# Fitting a helical minibinder to a HicB-like antitoxin

A surface that mixes hydrophobic side chains with charged ones poses a double problem: a binder must cover the nonpolar parts while leaving each charge a partner or access to water. The target here, a HicB-like antitoxin domain-containing protein from Chloroflexota, presented such a surface, largely helical and rich in acidic residues.

Target sequence: MDFAKILQSKLEADGSMRHILLYTDEDGAWCASVPSLPGCHSQGATREETLVNIKEAIALYVEALKEDGVPVPDEPEIMVLEQV

Starting binder, 74 residues: SREKQALYTRIRNQIAFQGARDVRNVRQEAERRARAARGGGELEQIRSDAERQADQVLEVVRRRVREARRLVLN

Co-folded model of the target and the binder:
Amino acid sequence: MDFAKILQSKLEADGSMRHILLYTDEDGAWCASVPSLPGCHSQGATREETLVNIKEAIALYVEALKEDGVPVPDEPEIMVLEQV
Amino acid sequence: SREKQALYTRIRNQIAFQGARDVRNVRQEAERRARAARGGGELEQIRSDAERQADQVLEVVRRRVREARRLVLN
């Protein structure tokens, strides 16, 4: 059972798909950022871990925006493919 | 003011970042428990506990955003 998927689905109540920039920094650490959500980023030891972490970061960032009453920015039609 | 709004935005983003770390910890603990689970009934309880704990993290994030907005912008 993939508990990360279960928790991520719960936290992504709005269900928006987001473009993600996934890259390594100059030290080789994996990083992810979300261009449509300024300041939303994550890191991880592996590519896969970083993708899981950024999905959780998006969910919490969006929840904070909703609590603040700020509109959640829309995503352009170009979408990041989900990893499996 | 611009300065207060920029400060608040940084704080709100930090609250969300910490919340994401807390959810990561919930998931990792659930995974540790699942590796030791002895049957499907225990796996279902672990999943239910993790969902409840993630809901609690969300409520903490919501409360902290309200508090930060009040303290910084008002």

All structures and outcomes below were computed, and none was measured. Each step tested one or more swaps against the template, meaning the best design up to that point.

## 1. A16L, G19A and D55S

Together, A16L, G19A and D55S made predicted binding far weaker. On binder helix 1, Ala16 had rested against target Leu60 and Tyr61, and Gly19 had grazed Leu60. On helix 2, Asp55 had formed a salt bridge with target Lys10. The variant could not be placed reliably, perhaps through crowding, the lost charge pair or both.

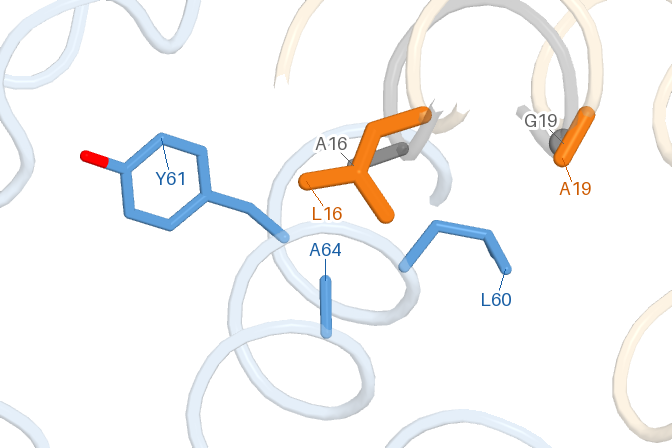
A16L and G19A are overlaid on the earlier pose, with old side chains gray, new ones orange, and target Leu60, Tyr61 and Ala64 blue. These views use one predicted model apiece and draw its polar contacts as dashes; some don't hold up in repeat predictions, and the text doesn't count them.

## 2. V26P, A34K and E51N

Modelled binding deteriorated sharply after V26P, A34K and E51N. Binder Ala34 had contacted target Phe3, while Val26 and Glu51 had only brushed target Leu7 and Ile6, respectively. No dependable complex emerged. Proline lacks the backbone hydrogen a helix needs, making it a plausible but unproven cause.

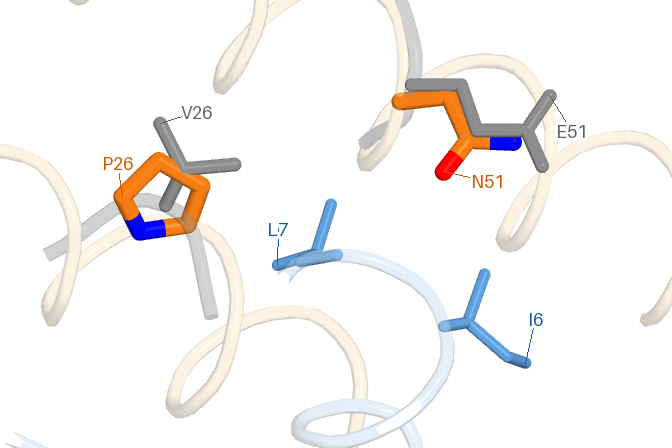
E51N and V26P are overlaid on the earlier pose near target Ile6 and Leu7.

## 3. F17Q

With F17Q present, the binder's predicted hold tightened greatly. Binder Phe17 had hardly reached target His41, whereas Gln17 hydrogen-bonded to the backbone of target Gly39 and His41. An amide can satisfy exposed backbone groups as a phenyl ring cannot, which probably explained the gain. This design became the template.

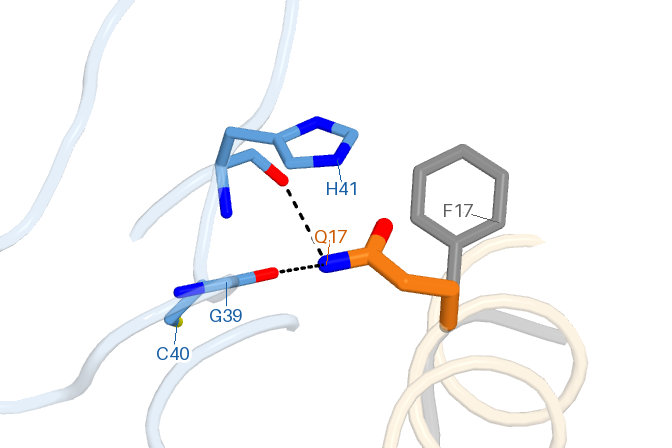
F17Q is shown beside target Gly39, Cys40 and His41.

## 4. Q17N

Q17N made computed binding weaker. Binder Asn17 kept the bond to the target's Gly39 backbone and still bonded to His41, though no longer to its backbone. Among other shifts, binder Arg27 lost its contact with target Val52 and its hydrogen bond to Asn53. The shorter amide may have required a less favorable seating of the helix.

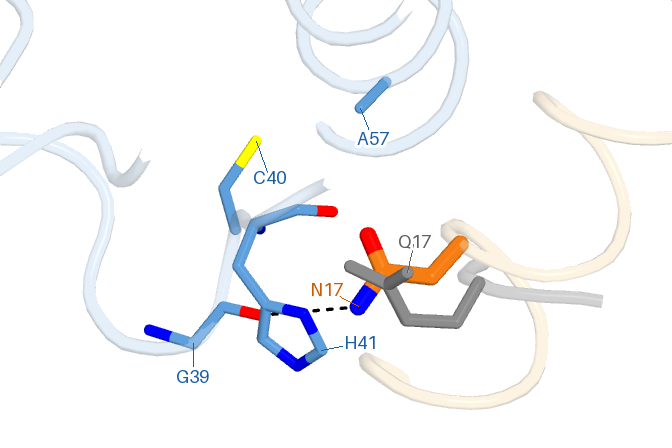
Q17N is shown with target Gly39, Cys40, His41 and Ala57.

## 5. Q17A, A20E and R24L

Predicted binding deteriorated badly after Q17A, A20E and R24L, leaving no trustworthy pose. The swaps removed the binder's Gln17 hydrogen bonds, put a charge where Ala20 had met target Ala57 and Leu60, and made the lightly engaged position 24 hydrophobic. Any of these could have contributed.

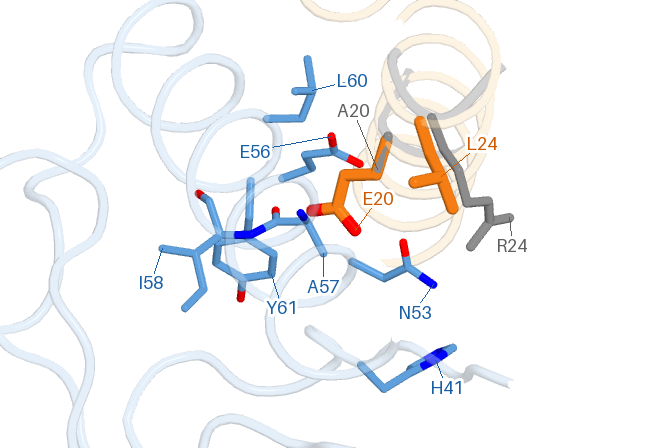
A20E and R24L are overlaid on the earlier pose near target Asn53, Glu56, Ala57 and Leu60.

## 6. Y8Q, R12L and V65E

With Y8Q, R12L and V65E, the modelled hold loosened drastically. All three original binder residues had touched target Asp68, with Tyr8 supplying a hydrogen bond and Arg12 a salt bridge. The variant's placement was uncertain. Removing a positive charge while adding a negative one probably suited this acidic patch poorly.

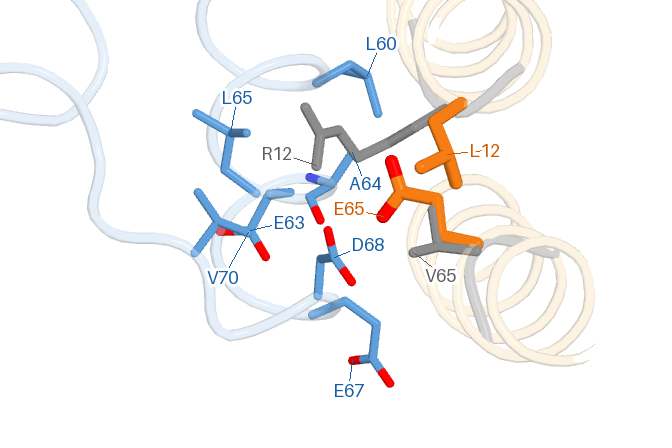
R12L and V65E are overlaid on the earlier pose near target Ala64, Leu65, Glu67 and Asp68.

## 7. V23L, V26I and R47E

V23L, V26I and R47E made predicted binding stronger. Binder Val23 had lain against target Glu56, but Leu23 reached target Phe3, Leu7 and Leu60. From positions that had lacked steady contacts, Ile26 met target Phe3 and Glu47 met target Ile6. Fuller coverage of the hydrophobic patch was a likely reason, though no swap could be credited alone. All three entered the template.

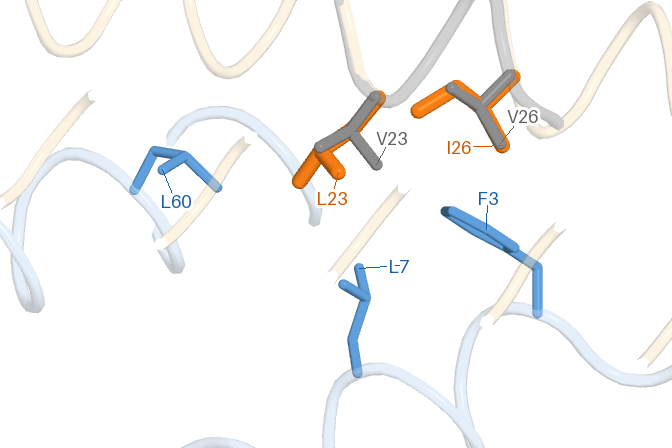
V23L and V26I are shown near target Phe3, Leu7 and Leu60, with the old binder overlaid on the new pose.

## 8. R27K

Computed binding deteriorated steeply after R27K. Binder Lys27 retained the contact with target Phe3 and the salt bridge to Glu56, but lacked arginine's hydrogen bond to target Asn53 and its packing against Val52 and Glu56. Charge alone seemed insufficient: arginine's broad guanidinium group can engage several neighbors at once.

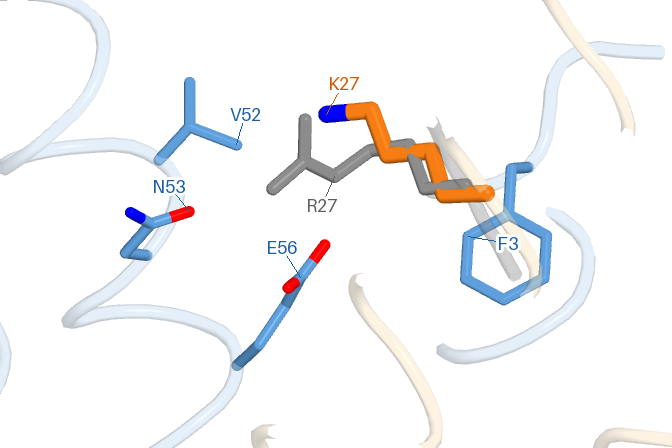
R27K is shown among target Phe3, Val52, Asn53 and Glu56.

## 9. A20N, E47D and R69Y

With A20N, E47D and R69Y in place, the predicted hold loosened greatly. Binder Ala20 had touched target Ala57, Glu47 had touched target Ile6, and Arg69 had paired with target Asp68. No reliable arrangement remained, possibly because of crowding at position 20 or the missing salt bridge.

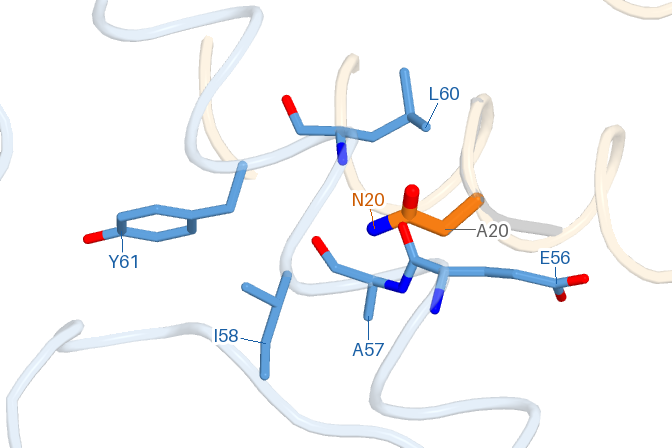
A20N is overlaid on the earlier pose near target Glu56, Ala57 and Leu60.

## 10. R24Q

R24Q made essentially no difference to predicted binding. Binder Gln24 leaned on target Asn53 as arginine had, suggesting that a positive charge was dispensable here. The template kept Arg24.

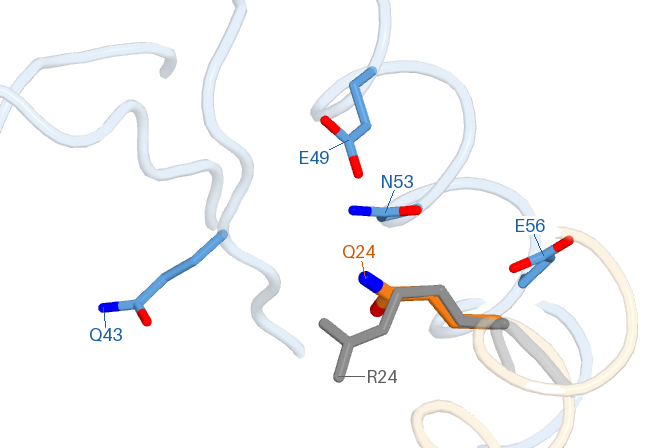
R24Q is shown with target Gln43, Glu49, Asn53 and Glu56.

## 11. G19M

Modelled binding deteriorated severely after G19M. Binder Gly19 had only skimmed target Leu60, yet the methionine variant found no convincing pose. Glycine's sparse contacts need not have meant spare room, and a larger residue may have kept the helices apart.

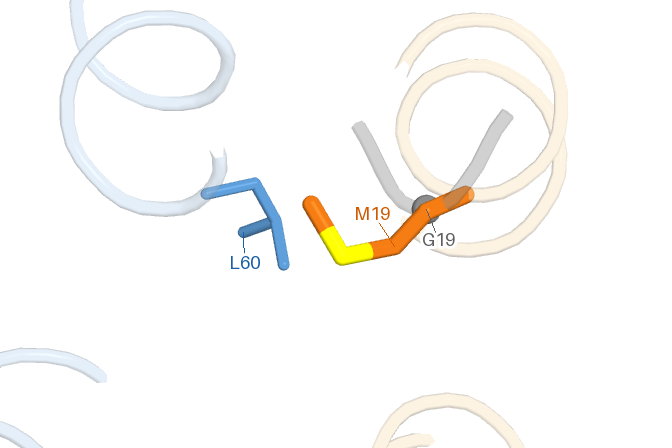
G19M is overlaid on the earlier pose beside target Leu60.

## 12. R24F

With R24F present, the computed hold became far looser. Binder Phe24 still met target Asn53. Although some contacts appeared elsewhere, binder Leu23 lost target Phe3 and Leu7, and binder Ile26 also lost Phe3. An aromatic ring in these polar surroundings may have shifted the binder on the hydrophobic patch.

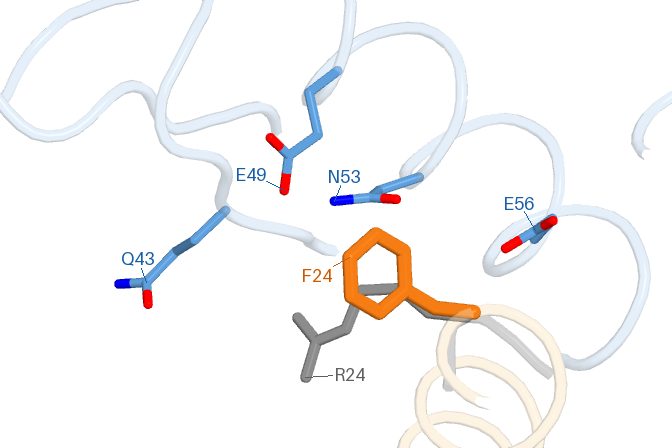
R24F is shown with target Gln43, Glu49, Asn53 and Glu56.

## 13. R24L

R24L made predicted binding much weaker. Binder Arg24 had contacted target Asn53, but the leucine variant could not be positioned with confidence. With glutamine tolerated and both hydrophobic replacements costly, the position appeared to need polarity.

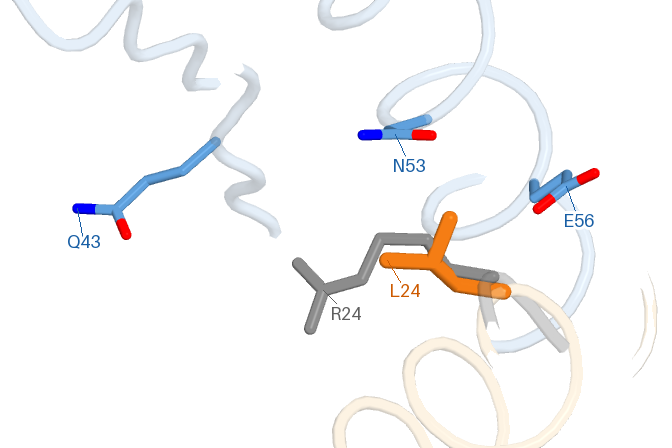
R24L is shown with target Gln43, Asn53 and Glu56.

## 14. A50R

Computed binding deteriorated after A50R. Binder Ala50 had sat against target Phe3, whereas Arg50 found no lasting partner. Binder Leu23 also slipped from target Phe3 and Leu7 toward Glu56. A long, charged side chain probably disturbed this nonpolar cluster.

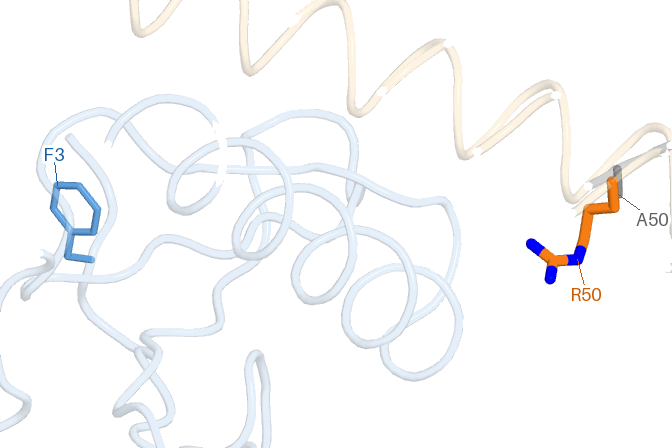
A50R is shown beside target Phe3.

## 15. L23E

With L23E, the predicted hold loosened sharply, and no credible complex formed. Binder Leu23 had nestled among target Phe3, Leu7 and Leu60. A carboxylate there would likely have shed water without gaining a partner, and might also have repelled target Glu56.

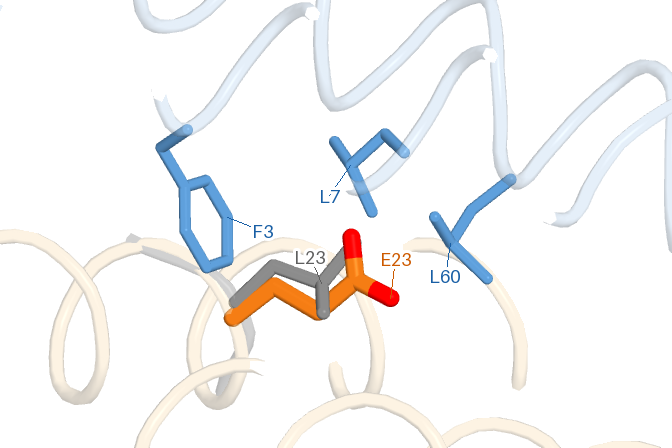
L23E is overlaid on the earlier pose among target Phe3, Leu7 and Leu60.

## 16. A54I

A54I made modelled binding stronger. Binder Ala54 had reached only target Phe3, while Ile54 also reached Ile6 and Lys10. The added nonpolar packing apparently outweighed losses elsewhere, including a salt bridge from binder Glu51 to target Lys10. The swap joined the template.

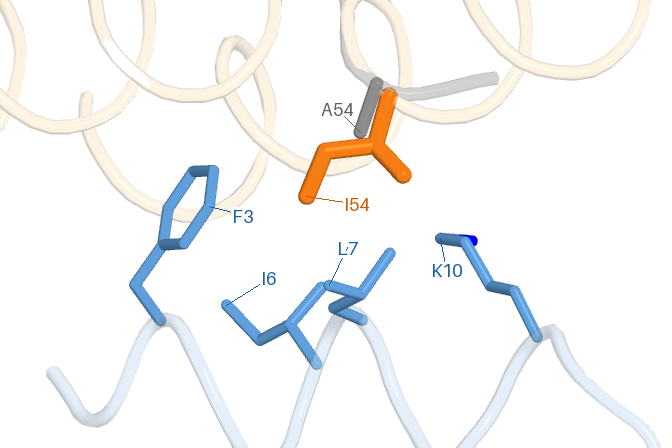
A54I is shown with target Phe3, Ile6, Leu7 and Lys10.

## 17. R66N

Predicted binding remained comparable after R66N. Binder Asn66 stayed against target Glu67, replacing arginine's salt bridge with a hydrogen bond. A neutral polar partner seemed adequate there, but the template retained Arg66.

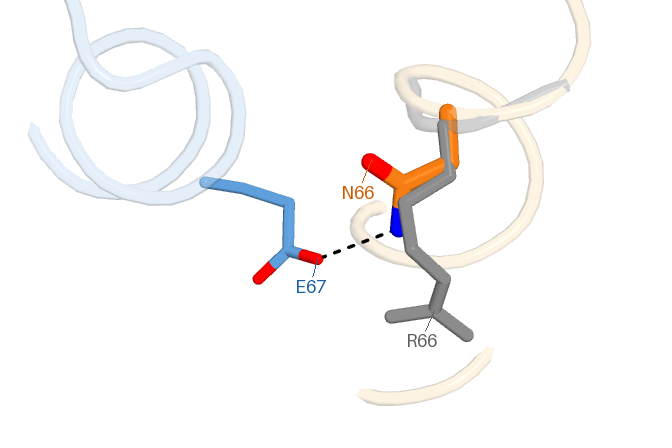
R66N is shown beside target Glu67.

## 18. L23D, R27G and L58T

With L23D, R27G and L58T, the computed hold loosened drastically, leaving the pose unresolved. Binder Leu23 had contacted target Leu7, Glu56 and Leu60, Arg27 had bonded to target Asn53 and Glu56, and Leu58 had covered target Leu11. The result fitted the earlier sensitivity of positions 23 and 27, but did not isolate any swap.

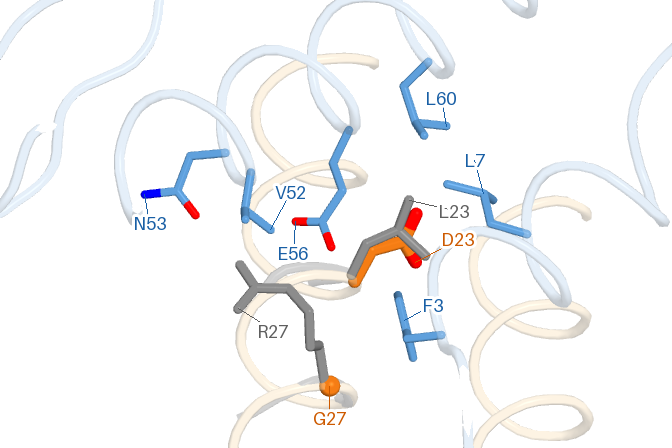
L23D and R27G are overlaid on the earlier pose near target Phe3, Leu7, Asn53, Glu56 and Leu60.

## 19. V65L

V65L left predicted binding about the same. Like valine, binder Leu65 touched target Ala64 and Glu67, though it lost Asp68. The extra carbon apparently found nothing new to cover, and Val65 stayed.

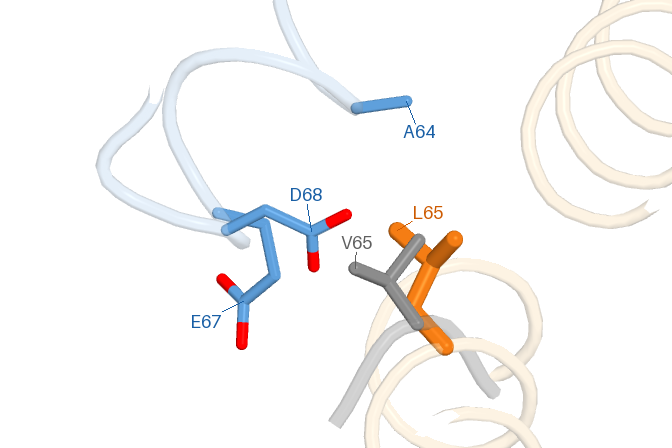
V65L is shown with target Ala64, Glu67 and Asp68.

## The resulting design

The best design, from step 16, carried F17Q, V23L, V26I, R47E and A54I. It was predicted to bind far better than the start, with a confidently modelled interface.

Final sequence: SREKQALYTRIRNQIAQQGARDLRNIRQEAERRARAARGGGELEQIESDAERQIDQVLEVVRRRVREARRLVLN

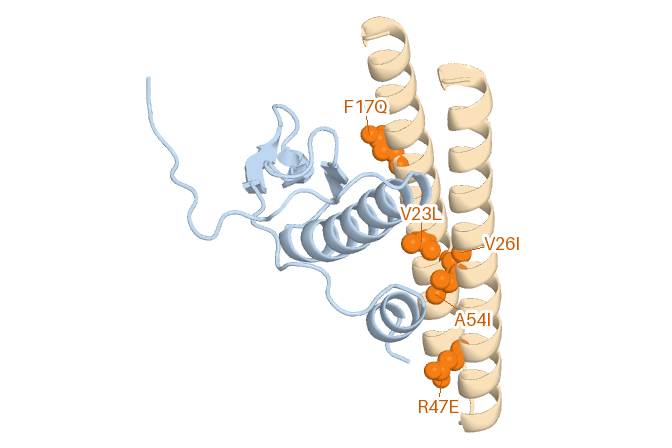
The final complex shows the target in pale blue, the binder in pale orange, and side chains changed from the start as orange spheres.

## What this target wants

The predictions favored aliphatic side chains over the target's Phe3, Ile6 and Leu7 patch: binder Ile54, along with Leu23 and Ile26, whose benefit was seen only in a combined change. They also favored specific polar partners, with binder Gln17 facing target Gly39 and His41, and binder Arg27 bridging target Asn53 and Glu56. Even close relatives served less well at these two positions.

Binder Arg12, Arg62 and Arg69 complemented the target's acidic helix, and binder Asp55 paired with target Lys10, although none was tested alone. Binder positions 24 and 66 accepted neutral polar residues, and position 65 accepted valine or leucine. The predictions argued against bulk at binder position 19, hydrophobic residues at 24, an acid at 23 and arginine at 50.